The target was a RepB-like DNA primase domain-containing protein from Chloroflexota.

Target sequence: MIPDETLQLLRAIYRGQREGYLTLTAIHPDHKDRAPSRHLHIRDKTAVHQGLQDLLKANAQGWGAYFSIALRREPLGRWKRGGFSDLLTLTALYADLDGDLSTSFERIQRSGLGGMPAPSAMIGSGRGLHLYWLLDATTDFQTANHVLGGLAQQLGGDEVRVTQALRLPGSRNTKPEVNRACKLLWLAENRRYTLGDFAAYVPPSPEPPPLRPRAPPPTLRRSKSPLADQINTVLVEAVTDVLLREYGGFVQKNGWIGSLCPCGHTRDAPGKHFAFNPASACGVCLGRHARLLLKELCDLLRLDPADYGGLYRQS

Starting minibinder sequence: MSSSDEESLRIVIRMLRKRQKGDGVVFLFPGDDPEFSPEEKKEILRIVAYMNNDSEEFKKKIEEILK

Predicted structure:
């Protein structure tokens, strides 16, 4: 039996959606690197119901029960949740306030709401809070990512992205130190916004640099360096995450992350003038005809490599 | 939990439901949920009132009842 609160939230989020795939993921606290997913067409009510029943059965066996808020455009593989390029539509914004209820509330009171639109739903996540703002469907994932970041900053919550998965209300938080129900606390299903209602969370567009005669596109040469060959994948993932979340990033066919330039020198579309190569940990800014080495890129993105094990991986 | 705490929770839940009905509220946390302690239930209702209410007078009234 699927709890009413689970269905109430999902129906509110996906109201009116005719296309796309709901991704359900089981995450065991002891095996976080092996999190199977199912991708169910949102209009296939029988499949969605069966998928939810199967997920809640796994939850009873100790697996955390999660859903990805944005619908994916295709059914992905069992071991994939989907990235930015897999998204079809987003119909809710959200925030993830880690900590107990009192700690979360103190942070909210201390920060103030500052004109923030009232949430549509509140979930006690077993430890802290999840907040949702129902949203008319949008495909402007770059803007949505900025809004999610701004909401998280204002509320003192964890960083979340448009690709995020969160625990289902009606499941248990199965982390041993928590082991509590994830409960729908409140839902106002008609409180629905447009992305424009959150315009205050979108940074202004950077001014374009003065036009100059264009030099030929740079030819990238791979230099052999022991430090450059020792890629710290944890740091590279953090860089990729920020580019995807805050710079409109997407994975190009060649595996590079195209995004807005972190230097802020252009208003062109993401990927037109900047791309980051995760394999070499190097960015290329075509407007400057220059490589951005990982250290400089971390500085521009306000990442401290020490928080990720250093600039390069130790052998 | 004391009978005074139970009455205070019921009053606040009723006030919140009444205030929120124009938004199509379909769910509000029930005060009798055994998963939460009395203090947790009060805190939940304070959070709900704070996040969904723009009136300082209403929030102050909620705090007074939940004391």
């Amino acid at each position: 039996m699927i709890p009413d609160e689970t269905l109430q939230l999902l129906r509110a989020i996906y109201r009116g959606q005719r296309e796309g795939y709901l991704t359900l993921t089981a995450i065991h606290p002891d095996h976080k690197d092996r999190a199977p997913s199912r991708h169910l067409h949102i209009r296939d009510k029988t499949a969605v119901h069966q998928g939810l029943q199967d997920l809640l059965k796994a939850n009873a066996q100790g697996w955390g029960a999660y859903f990805s808020i944005a619908l994916r455009r295709e059914p992905l593989g069992r071991w994939k949740r989907g990235g930015f390029s897999d998204l079809l539509t987003l119909t809710a914004l959200y925030a993830d306030l880690d900590g107990d209820l009192s700690t979360s509330f103190e942070r909210i009171q201390r920060s103030g709401l500052g004109g923030m639109p009232a949430p549509s739903a509140m979930i006690g996540s077993g430890r802290g809070l999840h907040l949702y703002w129902l949203l008319d469907a949008t495909t402007d994932f770059q803007t949505a990512n900025h809004v999610l970041g701004g909401l998280a900053q204002q509320l003192g919550g964890d960083e979340v992205r448009v690709t995020q998965a969160l625990r289902l209300p009606g499941s248990r938080n199965t982390k041993p130190e928590v082991n509590r129900a994830c409960k729908l606390l409140w839902l106002a299903e008609n409180r629905r916004y447009t992305l424009g209602d959150f315009a205050a969370y979108v940074p202004p567009s950077p001014e374009p640099p003065p036009l100059r005669p264009r030099a030929p596109p740079p030819t990238l040469r791979r230099s052999k360096s022991p430090l450059a060959d020792q890629i710290n994948t944890v740091l590279v993932e953090a860089v990729t995450d920020v580019l995807l979340r805050e710079y409109g990033g997407f994975v190009q066919k060649n595996g590079w992350i195209g995004s807005l330039c972190p230097c802020g020198h252009t208003r062109d579309a993401p990927g037109k003038h900047f791309a980051f190569n995760p394999a070499s940990a190097c960015g290329v800014c075509l407007g400057r005809h220059a490589r951005l080495l990982l250290k400089e890129l971390c500085d521009l993105l306000r990442l401290d490599p020490a928080d990720y094990g250093g600039l390069y991986r130790q052998s | 939990m004391s009978s005074s705490d139970e009455e205070s929770l019921r009053i606040v839940i009723r006030m919140l439901r009444k205030r929120q009905k124009g938004d199509g509220v379909v769910f509000l946390f029930p005060g009798d949920d055994p998963e939460f302690s009395p203090e947790e239930k009060k805190e939940i209702l304070r959070i709900v009132a704070y996040m969904n209410n723009d009136s300082e007078e209403f929030k102050k009234k909620i705090e007074e009842i939940l004391k």

All structures and outcomes described here were predicted computationally, and no binding was measured.

## Variant 1: V26A and I47A

The V26A/I47A variant was predicted to bind less avidly than the incumbent, the best design so far and at this stage the starting sequence. In the binder's second helix, I47 had rested against target F105, M122 and L129, whereas alanine reached only F105, probably leaving this hydrophobic patch underfilled. Loop residue 26 also lost its backbone hydrogen bond to target L187, so either mutation could have been responsible.

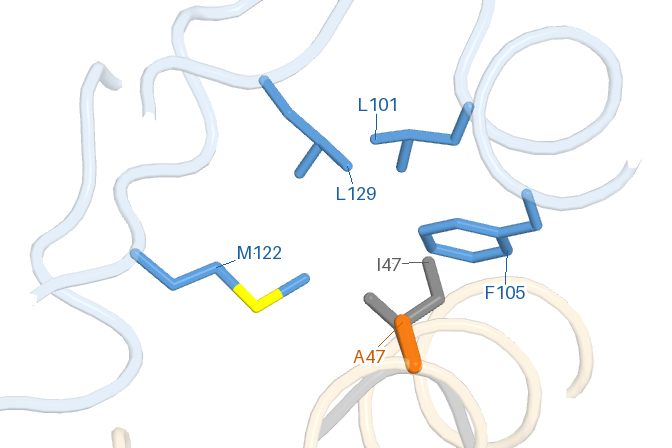
I47A near target F105, M122 and L129, with the old side chain in gray, the new one in orange and target residues in blue. In every panel, a dashed line is a polar contact in that particular model; the text counts only contacts that most of the models share.

## Variant 2: D33N and E43D

The computed outcome of D33N and E43D was no real change in binding. Asparagine in the binder's loop gave up the salt bridge to target K183. In the second helix, E43 had only grazed the target, while aspartate settled against its L101 and S102. These changes may have been minor or may have offset each other, and neither was retained.

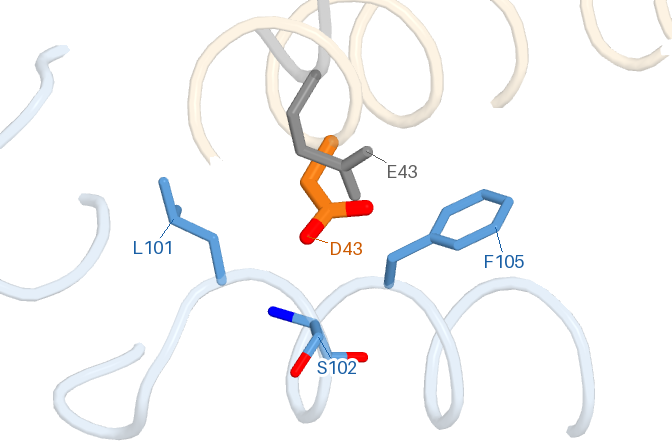
E43D beside target L101, S102 and F105.

## Variant 3: D33T and E40K

With D33T and E40K, the binder's modelled hold loosened. Both mutations removed salt bridges, from D33 to target K183 and from E40, in the second helix, to target R180. Threonine still touched K183, and lysine lay against target L101. As the D33 bridge had been dispensable in variant 2, the charge reversal near R180 was the likelier cause, although it was not isolated.

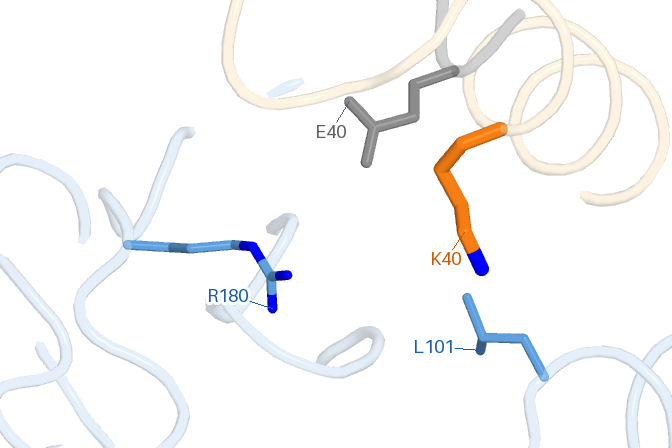
E40K with target L101 and R180.

## Variant 4: E43F and N52S

Predicted binding by the E43F/N52S variant trailed that of the incumbent. Phenylalanine made contact with target S102 and F105, but serine, at the end of the second helix, lost both the packing against target W186 and the hydrogen bond to target R191. The added aromatic contact apparently did not compensate, or was itself unfavorable.

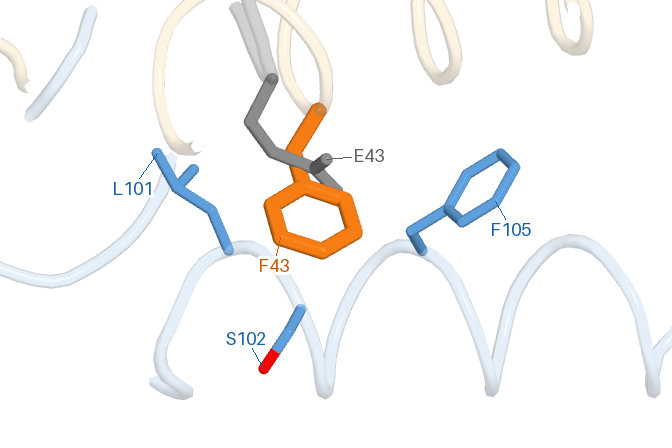
E43F beside target L101, S102 and F105.

## Variant 5: F27M and M51L

The F27M/M51L variant showed essentially unchanged binding in the model. Methionine in the binder's loop kept target L184 and gained W186, but lost L185 and a backbone hydrogen bond to L187. Leucine in the second helix retained target I108 and P119 while exchanging L113 for L131. Both sites seemed to tolerate another hydrophobic residue, but the incumbent stood.

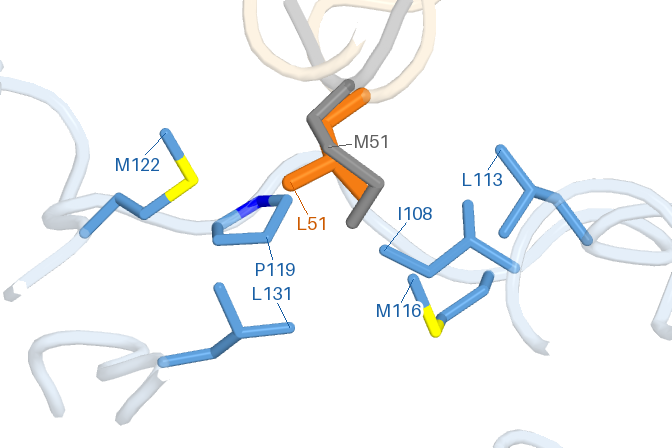
M51L among target I108, L113, P119 and L131.

## Variant 6: E43Q and V48S

For E43Q and V48S, the predicted consequence was a gain in complex formation. Where glutamate had made marginal contact, glutamine lay against target L101, S102 and F105 and hydrogen-bonded to S102. Serine, also in the second helix, gave up valine's contact with target M122 but stayed against W186 and formed a hydrogen bond to it. Neutral polar groups plausibly suited the edges of this hydrophobic surface, although their contributions could not be separated. The variant became the incumbent.

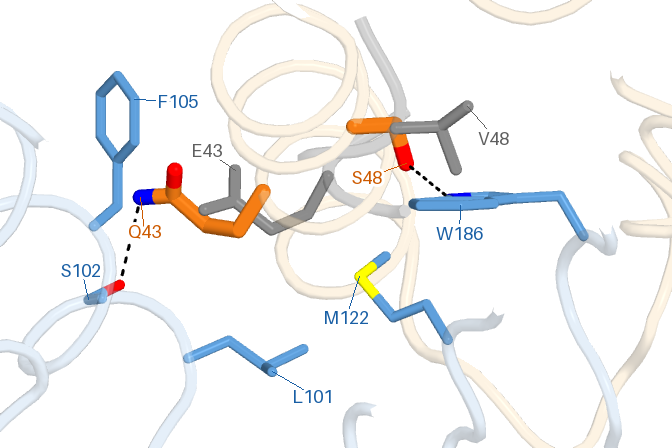
E43Q and V48S with target L101, S102, F105, M122 and W186.

## Variant 7: D33K and E35V

The D33K/E35V variant was expected to bind far less avidly than the incumbent, and it could not be placed reliably on the target. In the incumbent's loop, D33 had paired with target K183, while E35 had formed a salt bridge to R172 and a backbone hydrogen bond with R180. Removing both acids and adding a lysine probably spoiled the charge match with this basic region.

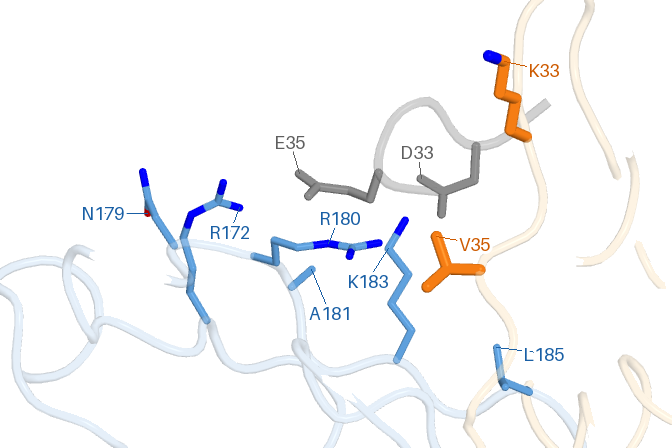
E35V and D33K laid onto the earlier design's pose, near target R172, R180 and K183.

## Variant 8: F29Y and I47V

F29Y and I47V resulted in a predicted loss of binding. Tyrosine preserved the loop's packing and backbone hydrogen bond with target L185. Valine, however, kept target F105 and M122 while losing I108 and L129. As with alanine, the contacts suggested that a shorter side chain at position 47 filled the patch less well.

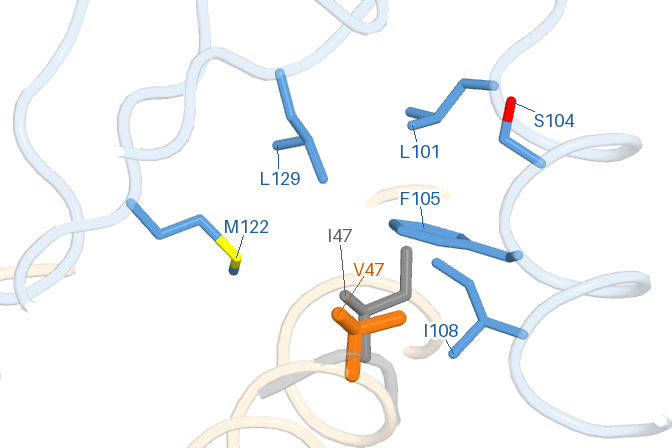
I47V among target F105, I108, M122 and L129.

## Variant 9: D23S and N52L

With D23S and N52L, the computed hold on the target was about the same. Position 23, in the first helix, only brushed target R191 before and after. Leucine lost the hydrogen bond to R191 but remained against target W186. Taken with N52S, this suggested that the tryptophan contact mattered more than the hydrogen bond. Neither mutation was kept.

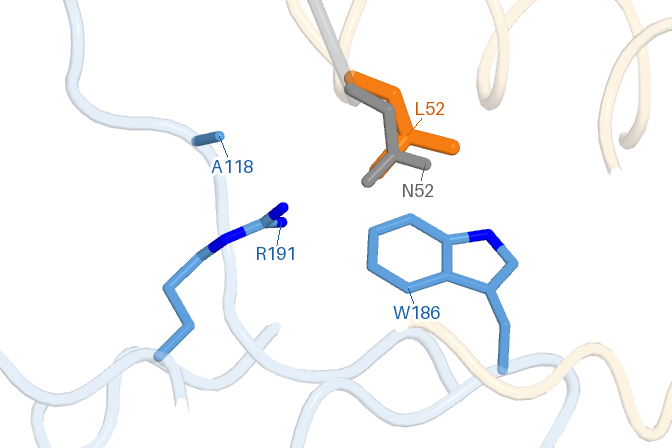
N52L near target A118, W186 and R191.

## Variant 10: F29I and Q43K

Modelled binding by the F29I/Q43K variant fell far behind that of the incumbent. Isoleucine still touched target L185 but lost the backbone hydrogen bond to it. Lysine kept target L101 and the hydrogen bond to S102, yet no longer lay against S102 or F105, and binder E40 and I44 lost contact with L101. Both loop and helix were thus disturbed, which may explain the size of the loss.

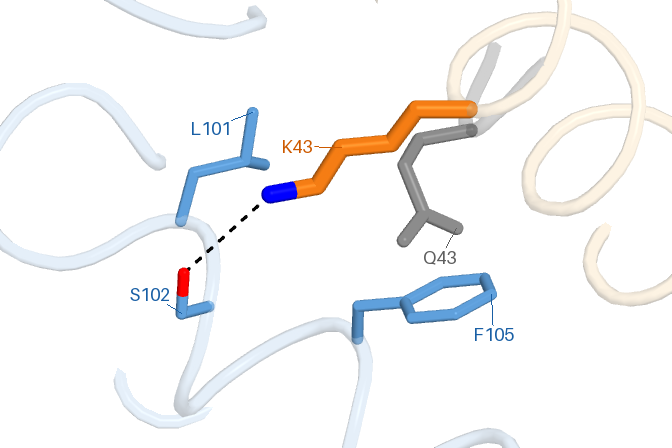
Q43K beside target L101, S102 and F105.

## Variant 11: F36Y and K61E

The F36Y/K61E variant showed better predicted binding. In the binder's loop, F36 had touched target L185, whereas tyrosine lay against R180, as did neighboring binder E35. An aromatic ring with a polar hydroxyl may suit an arginine-rich surface. Position 61, in the third helix, had no persistent target contact in either form, but an indirect effect of its charge could not be excluded. Both mutations were carried into the new incumbent.

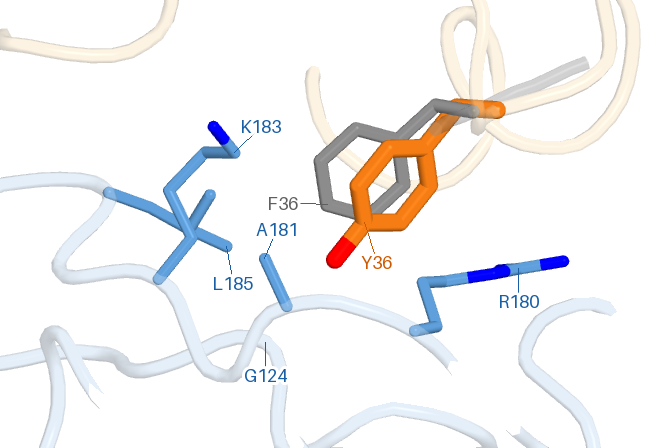
F36Y near target R180, K183 and L185.

## Variant 12: V25L and M51Y

V25L and M51Y brought a computed decline in complex formation. Leucine in the loop kept valine's contacts with target W186 and A188. Tyrosine gained target A118 but lost L131, and along the same helix binder I47 lost target L129 and binder Y50 shifted from target F105 to L113. The bulky ring may have displaced the helix in a way that leucine at position 51 had not.

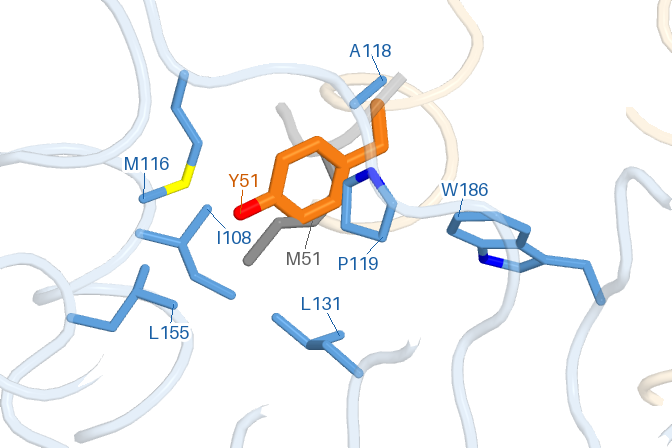
M51Y among target I108, A118, P119, L131 and W186.

## Variant 13: V26Y and L28S

The V26Y/L28S variant was predicted to bind less avidly than the incumbent. Tyrosine kept the backbone hydrogen bond to target L187 and added contacts with Q8 and L184. Serine maintained its backbone bond to target L185 but lost leucine's packing against L184, and binder F29 lost its own bond to L185. The loop probably sat less well along this target strand.

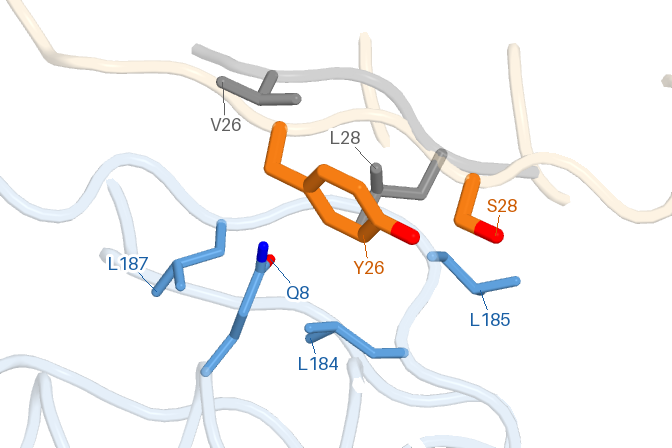
V26Y and L28S with target Q8, L184, L185 and L187.

## Variant 14: G24K and I47T

The modelled outcome of G24K and I47T was a loss of binding. Loop position 24 remained at the fringe of target L187, A188 and E189. Threonine retained target F105 and I108 but lost M122 and L129, while binder Q43 and I44 lost target L101. A smaller, more polar residue seemed ill-suited to this hydrophobic site, consistent with the other substitutions of I47.

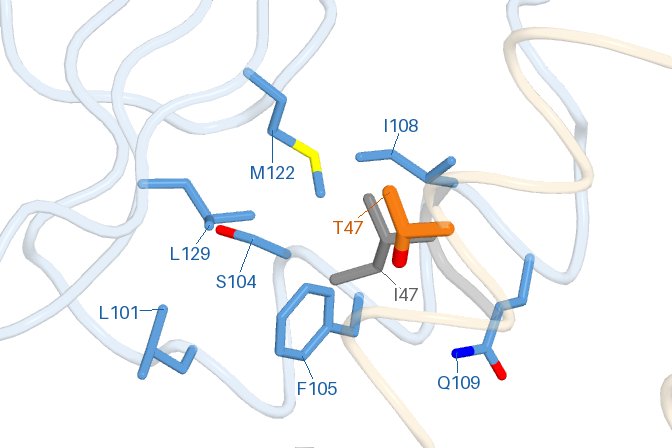
I47T among target F105, I108, M122 and L129.

## Variant 15: L28S and P30F

With L28S and P30F, the predicted hold loosened greatly. Serine lost both the packing against target L184 and, this time, the backbone hydrogen bond to L185. Phenylalanine reached target L185, whereas proline had only skimmed K183, but binder V25 and M51 lost target W186. Removing the rigid proline may have compounded the loss of leucine by altering the loop's shape.

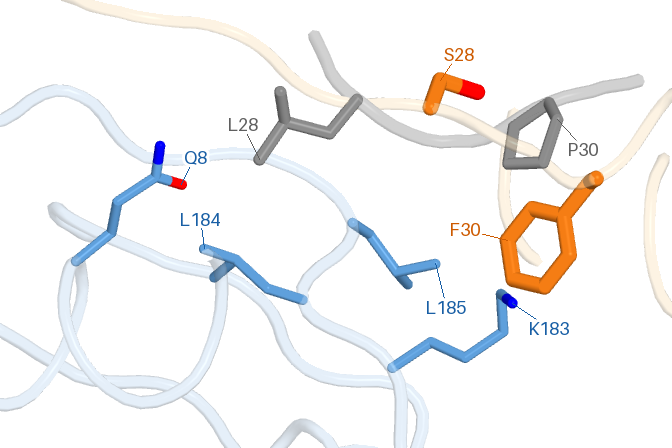
L28S and P30F with target K183, L184 and L185.

## Variant 16: V26F and N53V

Computed binding by the V26F/N53V variant fell short of that of the incumbent. Phenylalanine lost the backbone hydrogen bond to target L187 and lay against W186, which binder V25 and M51 no longer contacted, suggesting that the ring displaced them. Position 53, just beyond the second helix, lost only faint contacts with target M116 and A118.

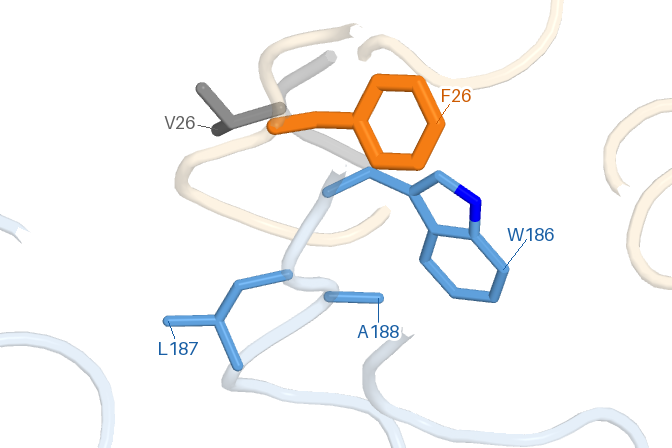
V26F near target W186, L187 and A188.

## The resulting design and the target's preferences

The best design was variant 11, carrying F36Y, E43Q, V48S and K61E. Its interface was modelled with confidence, and it was predicted to bind far better than the starting design.

Final sequence: MSSSDEESLRIVIRMLRKRQKGDGVVFLFPGDDPEYSPEEKKQILRISAYMNNDSEEFKKEIEEILK

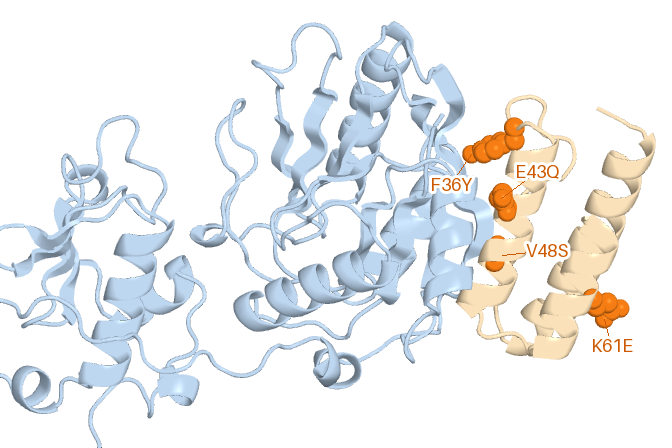
The whole final complex, with the target in pale blue, the binder in pale orange and the side chains that differ from the start as orange spheres.

Because mutations came in pairs, the preferences at individual positions remained inferences. The predictions favored a binder loop, residues 25 to 29, whose backbone hydrogen-bonded to target L185 and L187, with valine at 26, leucine at 28 and phenylalanine at 29. Further along, they favored acidic E35 and E40 facing target R172 and R180, with Y36 alongside. The salt bridge from binder D33 to target K183 appeared less essential.

In the second helix, the predictions favored isoleucine at 47 against target F105, I108, M122 and L129, and methionine or leucine at 51 against target P119 and L131. Around this core, they favored neutral hydrogen-bonding residues, Q43 for target S102 and S48 for target W186, and a side chain at 52 large enough to reach W186. They argued against shortening binder positions 28 or 47, placing aromatic rings at 26 or 51, disrupting the loop's backbone pairing, and introducing lysine opposite the target's basic patch.